User: The target is the YlxR domain-containing protein from Corynebacterium.

Target sequence: MAAGAGNTQRTAPIRTCIATRETHPDTELLRVVADPDGSGRIIADPTRSLPGRGAWITPTLDALELAEKRKAFGRALRVSTPVDVGHVRTYLANTRERPKDRKTEH

Starting binder: SDKEMYARVEDMLNVLYEILYEEVEENGDEKAKEILKEFDIIEKAAYRGPKRFIRRNADVIKEALAKNRPDVSAIIEFVEEIAREQ

Backbone model:
Amino acid sequence: MAAGAGNTQRTAPIRTCIATRETHPDTELLRVVADPDGSGRIIADPTRSLPGRGAWITPTLDALELAEKRKAFGRALRVSTPVDVGHVRTYLANTRERPKDRKTEH
Amino acid sequence: SDKEMYARVEDMLNVLYEILYEEVEENGDEKAKEILKEFDIIEKAAYRGPKRFIRRNADVIKEALAKNRPDVSAIIEFVEEIAREQ
């Protein structure tokens, strides 16, 4: 309804999500990078401040699981060791709004 | 702008790598395997001179992109724009 709120800025660059293979404005995606220490750790980079090769993923836990199933992180970031997505998983879980399921907390 | 140029080149290279990787994994494509072995060199050439790289390789890039992904049209248009500028 109010999707076209008259935003006058030019659209963000289009990027391809490694999980879904769909294109999106990069404002809708999370950038990730491989840890430069070569460990295979994948680091969430929401501020786009980390150097190195980046990959872009829809910022949902479902997309994270799909990318893991497709082994997309290693492919996109050129990591030959097993990847560790724990940092990205934690980031997505925390930014997905800390669910306060207090109504069912016991 | 230069930031937009490099973003489009980065996306193009990532999609190309993914396509080649899948050709190796799914079909054992020996040509794709050889290209992947040298992909670091290919990327360095692309980032050193993005427009020259695209102009020299436009047909090969477009052919590779056309193989299996419906969502590559924006990348193909980008490649064609650069090829026409020369």

All structures and effects on binding here are computed, not measured.

The first variant combines binder mutations Ala7Glu, Leu16Tyr and Gly49Ala. In helix 1, Ala7 hydrogen-bonds through its backbone to target Arg15, while Leu16, like loop residue Gly49, has no steady target contact. How does it fare?

Advisor: It ranks far worse than the start, and no binding arrangement is predicted with confidence. Any of the three mutations could be responsible, so the cause stays open. None is kept.

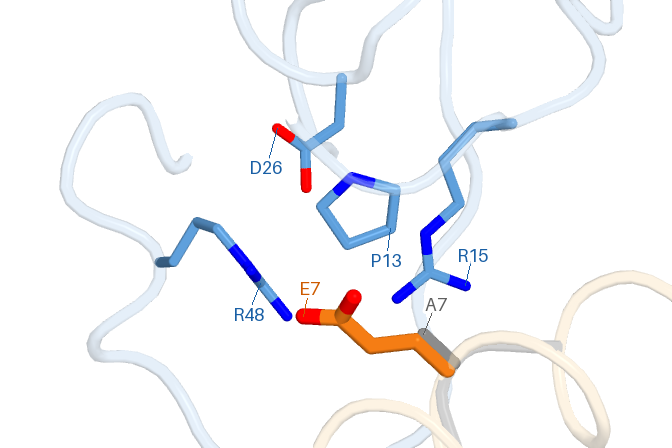
Binder mutation Ala7Glu, with the old side chain gray, the new one orange, and target Pro13, Arg15, Asp26 and Arg48 blue. In every panel, a dashed line is a polar contact in that particular model; the text counts only contacts that most of the models share.

User: What about Tyr17Glu, Phe39Trp and Glu43Gln? Binder Tyr17 rests against target Arg75 and Arg78. From binder helix 2, Phe39 grazes Arg78, and Glu43 forms salt bridges with target Arg53 and Arg78.

Advisor: Predicted binding is far weaker, with no reliable placement on the target. Losing both an aromatic surface and a charge partner around Arg78 is a plausible cause, though the mutations' effects cannot be separated.

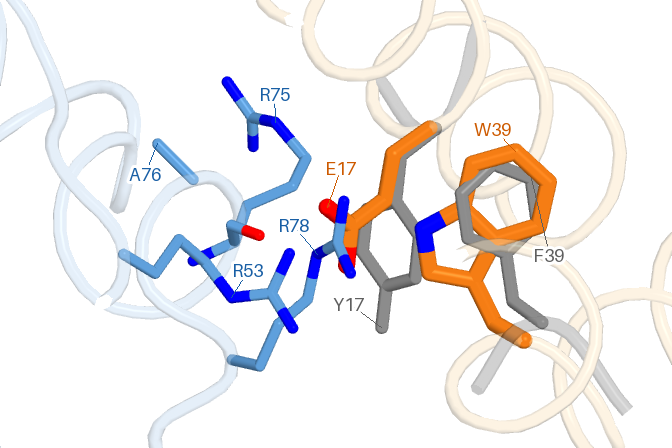
Binder mutations Tyr17Glu and Phe39Trp, with target Arg53, Arg75, Ala76 and Arg78.

User: And Pro70Ile? This binder loop proline makes no lasting contact with the target.

Advisor: It is expected to hurt. Isoleucine does lie against target Arg21, but proline restricts the backbone, and losing that hold on the loop may cost more than the contact gains.

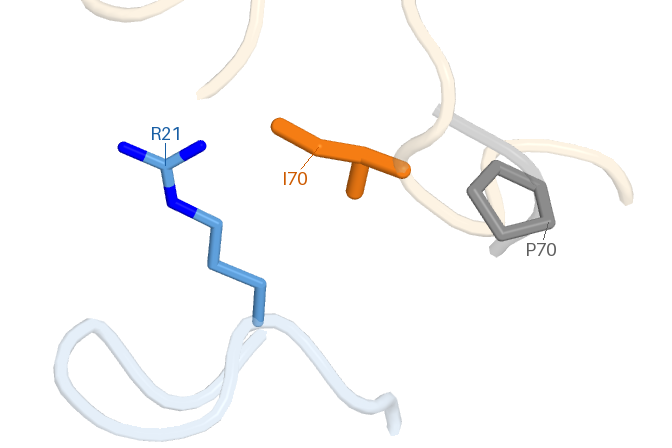
Binder mutation Pro70Ile, with target Arg21.

User: Next come Glu10Gln, Tyr17Asp and Asp71Leu together. Binder Glu10 pairs with target Arg15, Tyr17 lies against target Arg75 and Arg78, and loop residue Asp71 touches target Thr23 and hydrogen-bonds to its backbone.

Advisor: This variant ranks far worse, and its position on the target is uncertain. Three separate contact sites change at once, so no single mutation can be blamed.

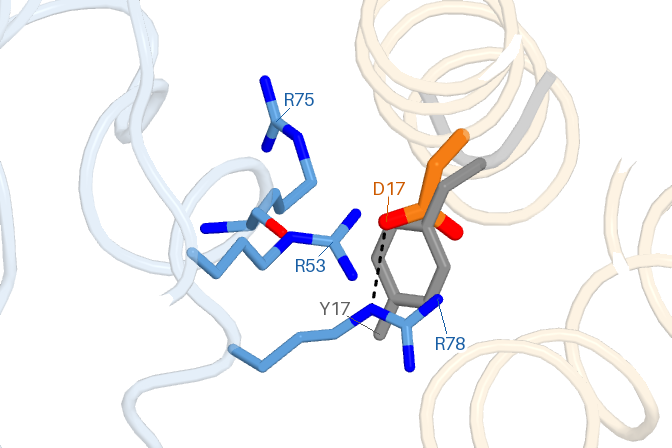
Binder mutation Tyr17Asp, with target Arg53, Arg75 and Arg78.

User: What does Asp71Ile do alone, replacing the binder aspartate that bonds to target Thr23?

Advisor: Predicted binding is weaker. Isoleucine leans on target Arg21 instead of Thr23. Its side chain cannot accept a hydrogen bond, which probably costs the loop its attachment to the target's strand.

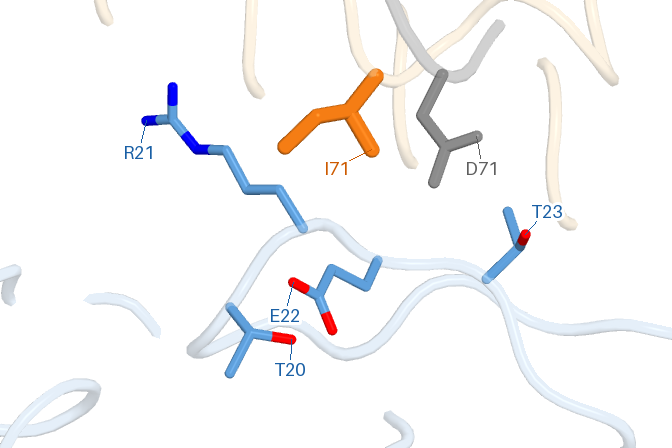
Binder mutation Asp71Ile, with target Thr20, Arg21, Glu22 and Thr23.

User: And Asp71Pro, at that same contact with target Thr23?

Advisor: It ranks worse, so the starting binder remains the best design so far. No dependable complex emerges, but proline, like isoleucine, lacks a polar side chain, which fits a need for aspartate's hydrogen bond.

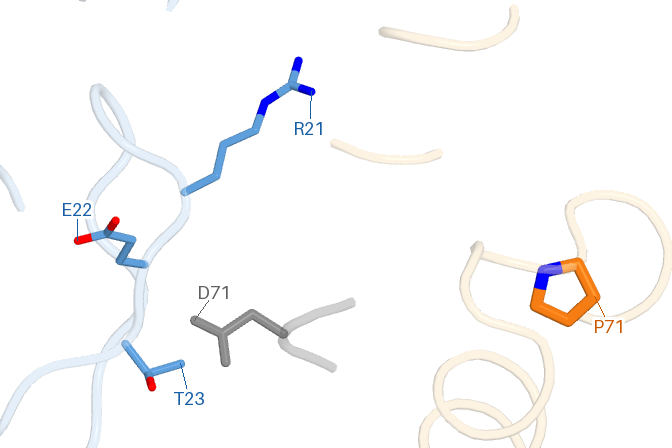
Binder mutation Asp71Pro, with target Arg21, Glu22 and Thr23.

User: How about Ile75His, in binder helix 4? The isoleucine has no steady partner on the target.

Advisor: This is expected to be a stronger binder and becomes the best design so far. Histidine lightly brushes target Thr16 and Thr23. Its polar ring may suit those hydroxyl-bearing residues, although such faint contacts explain little.

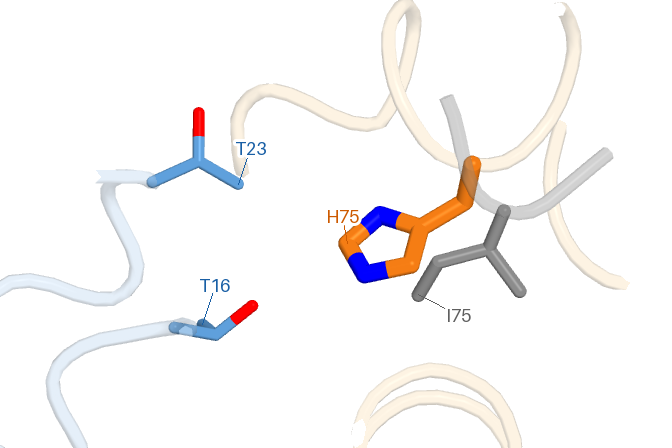
Binder mutation Ile75His, with target Thr16 and Thr23.

User: With that in place, what does Glu18Phe do? Glu18, in binder helix 1, lies against target Arg75 and forms a salt bridge with it.

Advisor: Predicted binding is far weaker, and the binder cannot be placed reliably. The likely reason is that a bulky, uncharged ring cannot replace the carboxylate that pairs with the arginine.

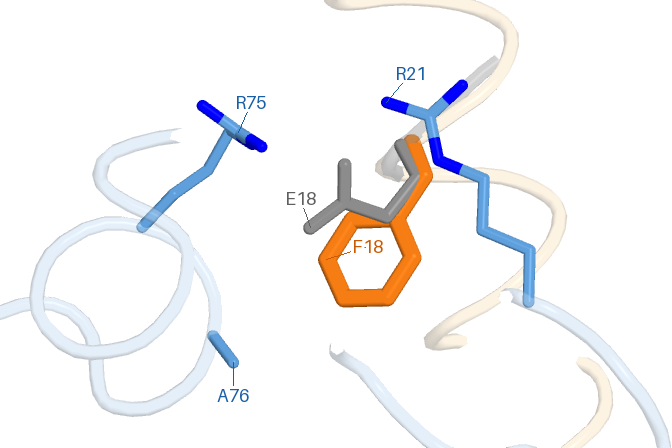
Binder mutation Glu18Phe, with target Arg21, Arg75 and Ala76.

User: What about Tyr21Glu? This binder tyrosine, one helical turn further along, also rests on target Arg75.

Advisor: The variant ranks worse. The new glutamate still touches Arg75, binder Glu22 and Glu25 gain salt bridges to it, and binder His75 hydrogen-bonds to target Thr16. However, binder Glu18 loses its bridge to Arg75. The acids may be competing for one arginine, with no tyrosine ring at this position to support it.

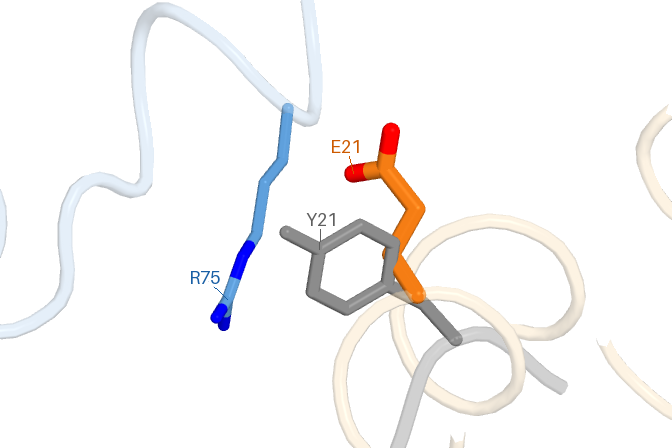
Binder mutation Tyr21Glu, with target Arg75.

User: And Ala7Leu, Asp11Arg and Phe39Tyr together? Binder Ala7 grazes target Pro13 and Arg15, and Phe39 grazes target Arg78. Binder Asp11 sits against target Arg15 and Thr16, hydrogen-bonding to the threonine's backbone and side chain.

Advisor: They are expected to hurt greatly, and leave no trustworthy binding arrangement. Asp11Arg is the natural suspect, since it removes a hydrogen-bond acceptor and puts positive charge beside Arg15, but it is not tested alone.

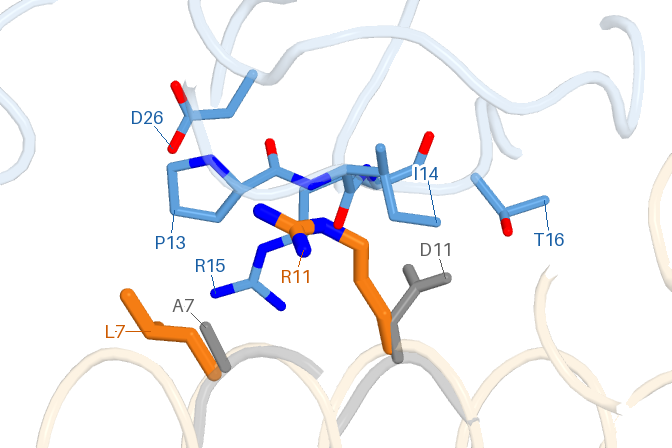
Binder mutations Asp11Arg and Ala7Leu, with target Pro13, Ile14, Arg15, Thr16 and Asp26.

User: What happens with Glu18Trp, Tyr21Leu and Ala74Phe? Binder Glu18 and Tyr21 both engage target Arg75, while Ala74, in helix 4, just reaches target Ile14.

Advisor: Predicted binding is weaker. The binder shifts: Trp18 settles against target Thr16, Ile18 and Arg21, Leu21 grazes Arg21, and Phe74 meets Ile14. Binder Glu4 replaces Glu10 as the partner of target Arg15, and binder Arg69 bonds to Arg21's backbone. Meanwhile binder Tyr17 leaves target Arg78, and binder Glu22 loses its salt bridge to Arg21. The new contacts apparently do not repay the lost ones.

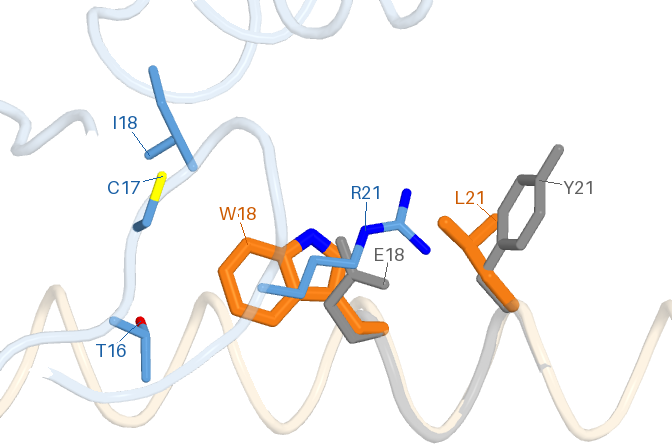
Binder mutations Glu18Trp and Tyr21Leu, with target Thr16, Cys17, Ile18 and Arg21.

User: How does Glu22Gln fare? Glu22, in binder helix 1, forms a salt bridge with target Arg21.

Advisor: It ranks worse. Glutamine only brushes Arg21. Because it is similar in size to glutamate but neutral, the charge is probably what matters here.

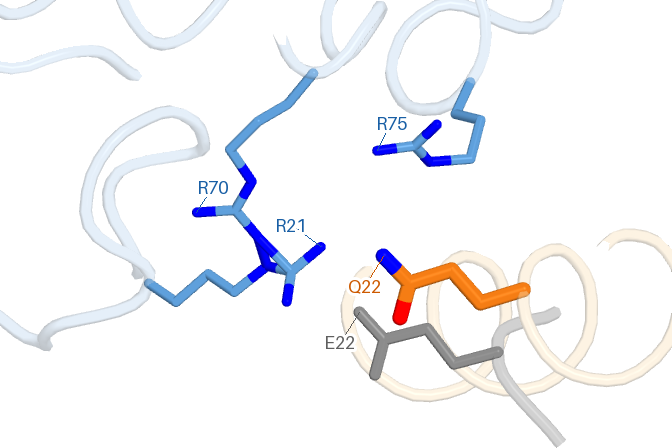
Binder mutation Glu22Gln, with target Arg21, Arg70 and Arg75.

User: And Glu38Asn? This glutamate in binder helix 2 has no consistent target contact.

Advisor: Predicted binding is about the same, and the mutation is not carried forward. Asparagine also finds no steady partner, suggesting that this position contributes little to the interface.

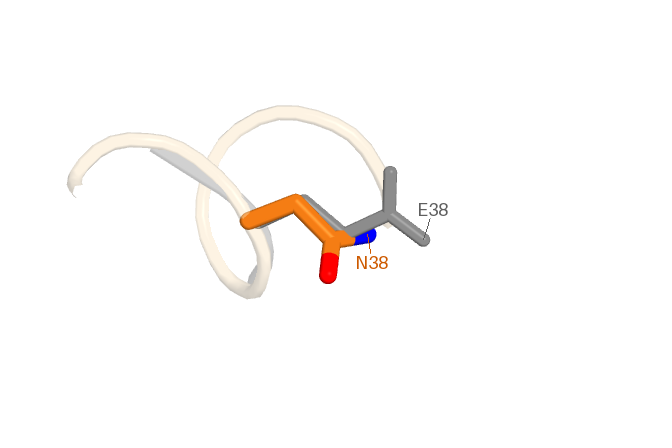
Binder mutation Glu38Asn, with no target residue close enough to show.

User: What about Tyr17Gly, which removes the binder ring lying against target Arg75 and Arg78?

Advisor: This is expected to be a weaker binder. Glycine makes no lasting contact, and the binder shifts. Its Asn14 bonds to the backbone of target Gly54 and its His75 to target Thr16, while Glu10 parts from target Arg15. The ring probably helps seat the binder, and glycine may also loosen the helix.

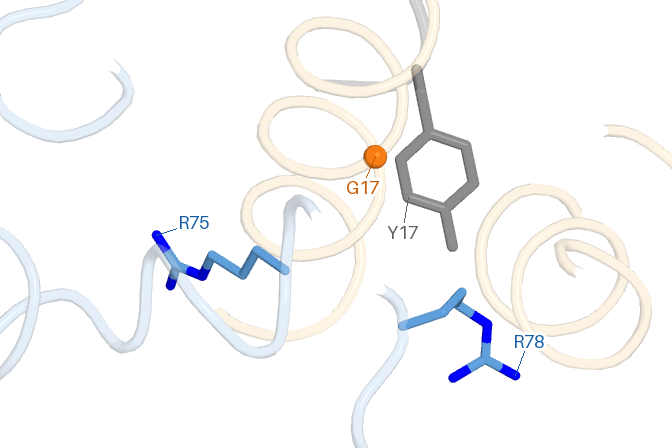
Binder mutation Tyr17Gly, with target Arg75 and Arg78.

User: What does Glu10Ser do? Glu10, in binder helix 1, has a salt bridge to target Arg15.

Advisor: It is expected to help, and joins Ile75His in the best design so far. Serine has no steady target contact, but binder Glu4 now pairs with Arg15 and rests on target Pro13, while binder Asn14 hydrogen-bonds to target Arg78. Removing Glu10 may free Arg15 for a better-placed partner.

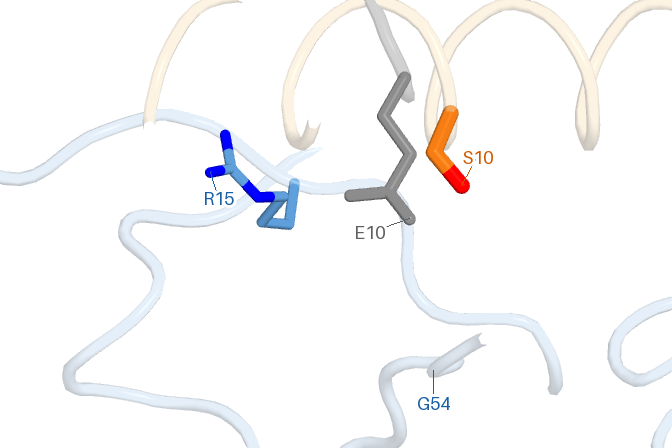
Binder mutation Glu10Ser, with target Arg15 and Gly54.

User: On that design, how does Glu18Tyr do? Binder Glu18 still pairs with target Arg75.

Advisor: It ranks far worse, with no reliable model of the complex. Tyrosine's hydroxyl seems no substitute for a negative charge, in line with the phenylalanine and tryptophan variants here.

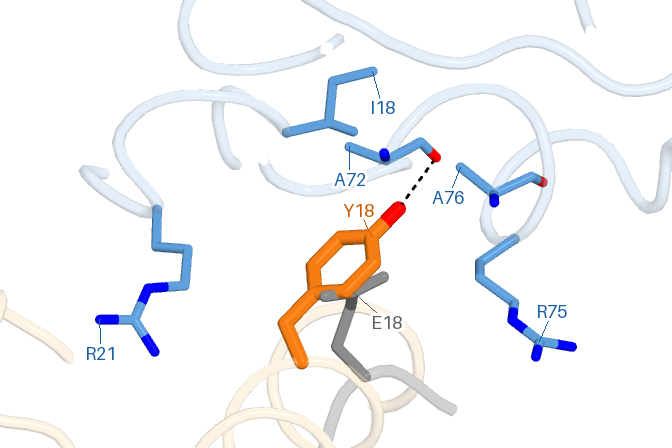
Binder mutation Glu18Tyr, with target Ile18, Arg21, Ala72, Arg75 and Ala76.

User: And Glu43Gln alone? Binder Glu43 bridges target Arg53 and Arg78.

Advisor: Predicted binding is far weaker, and the binder's placement becomes uncertain. Glutamine keeps roughly the same shape, so the two arginines likely need the charge. This mutation could also account for the earlier triple variant containing it, though the other two there may have contributed.

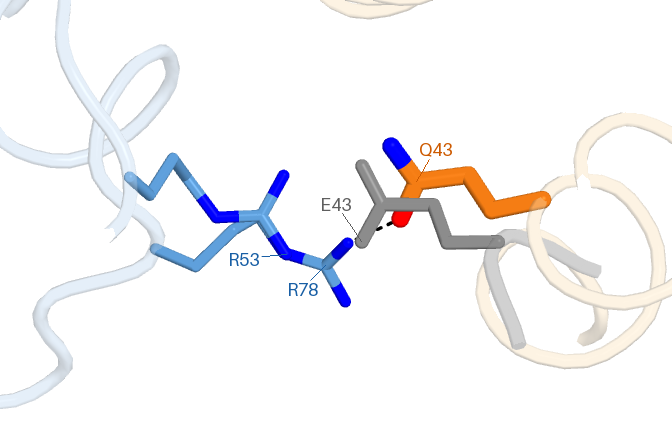
Binder mutation Glu43Gln, with target Arg53 and Arg78.

User: What about Val9Leu, Asn68Gly and Val79Ile, in binder helices 1, 3 and 4? None of the old residues steadily contacts the target.

Advisor: The variant ranks better, and all three mutations are kept. The new residues make no steady target contact either, but binder Ala74 now sits against target Ile14. A small adjustment within the binder is possible, though the contacts do not reveal the cause, and no one mutation can take the credit.

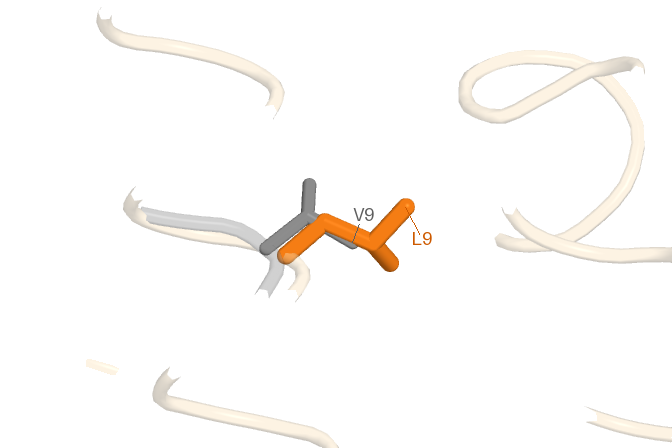
Binder mutation Val9Leu, with no target residue near enough to draw.

User: Which design is best overall?

Advisor: The one carrying Val9Leu, Glu10Ser, Asn68Gly, Ile75His and Val79Ile. It ranks far better than the start, and its interface is predicted with confidence.

Final binder: SDKEMYARLSDMLNVLYEILYEEVEENGDEKAKEILKEFDIIEKAAYRGPKRFIRRNADVIKEALAKGRPDVSAHIEFIEEIAREQ

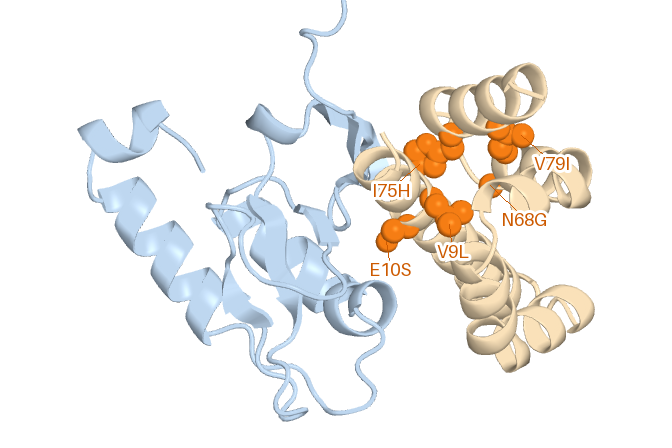
The final complex, with the target pale blue, the binder pale orange, and side chains that differ from the start as orange spheres.

User: What does this target want from a binder?

Advisor: The predictions favor well-placed acids facing its arginines: binder Glu18 for target Arg75, Glu43 for Arg53 and Arg78, and Glu22 for Arg21. Single mutations cost most at the first two. They also favor aromatic rings along those arginines, with binder Tyr17 against Arg75 and Arg78, and Tyr21 against Arg75.

At the target's strands, polar partners are preferred: binder Asp11 and His75 hydrogen-bond to target Thr16, and binder Asp71 to target Thr23. Binder Val15 and Ala74 add small nonpolar contacts with target Thr16 and Ile14, respectively. Target Arg15 appears better served by binder Glu4, with a small neutral residue at binder position 10.

The predictions argue against neutralizing the binder's Glu22 or Glu43, putting aromatics at its position 18, or placing nonpolar residues at 71. Removing its Tyr17 ring or replacing Pro70 with isoleucine is also disfavored. More negative charge is not automatically better, as Tyr21Glu suggests: an acid seems useful where it has a suitable partner and displaces no valuable contact.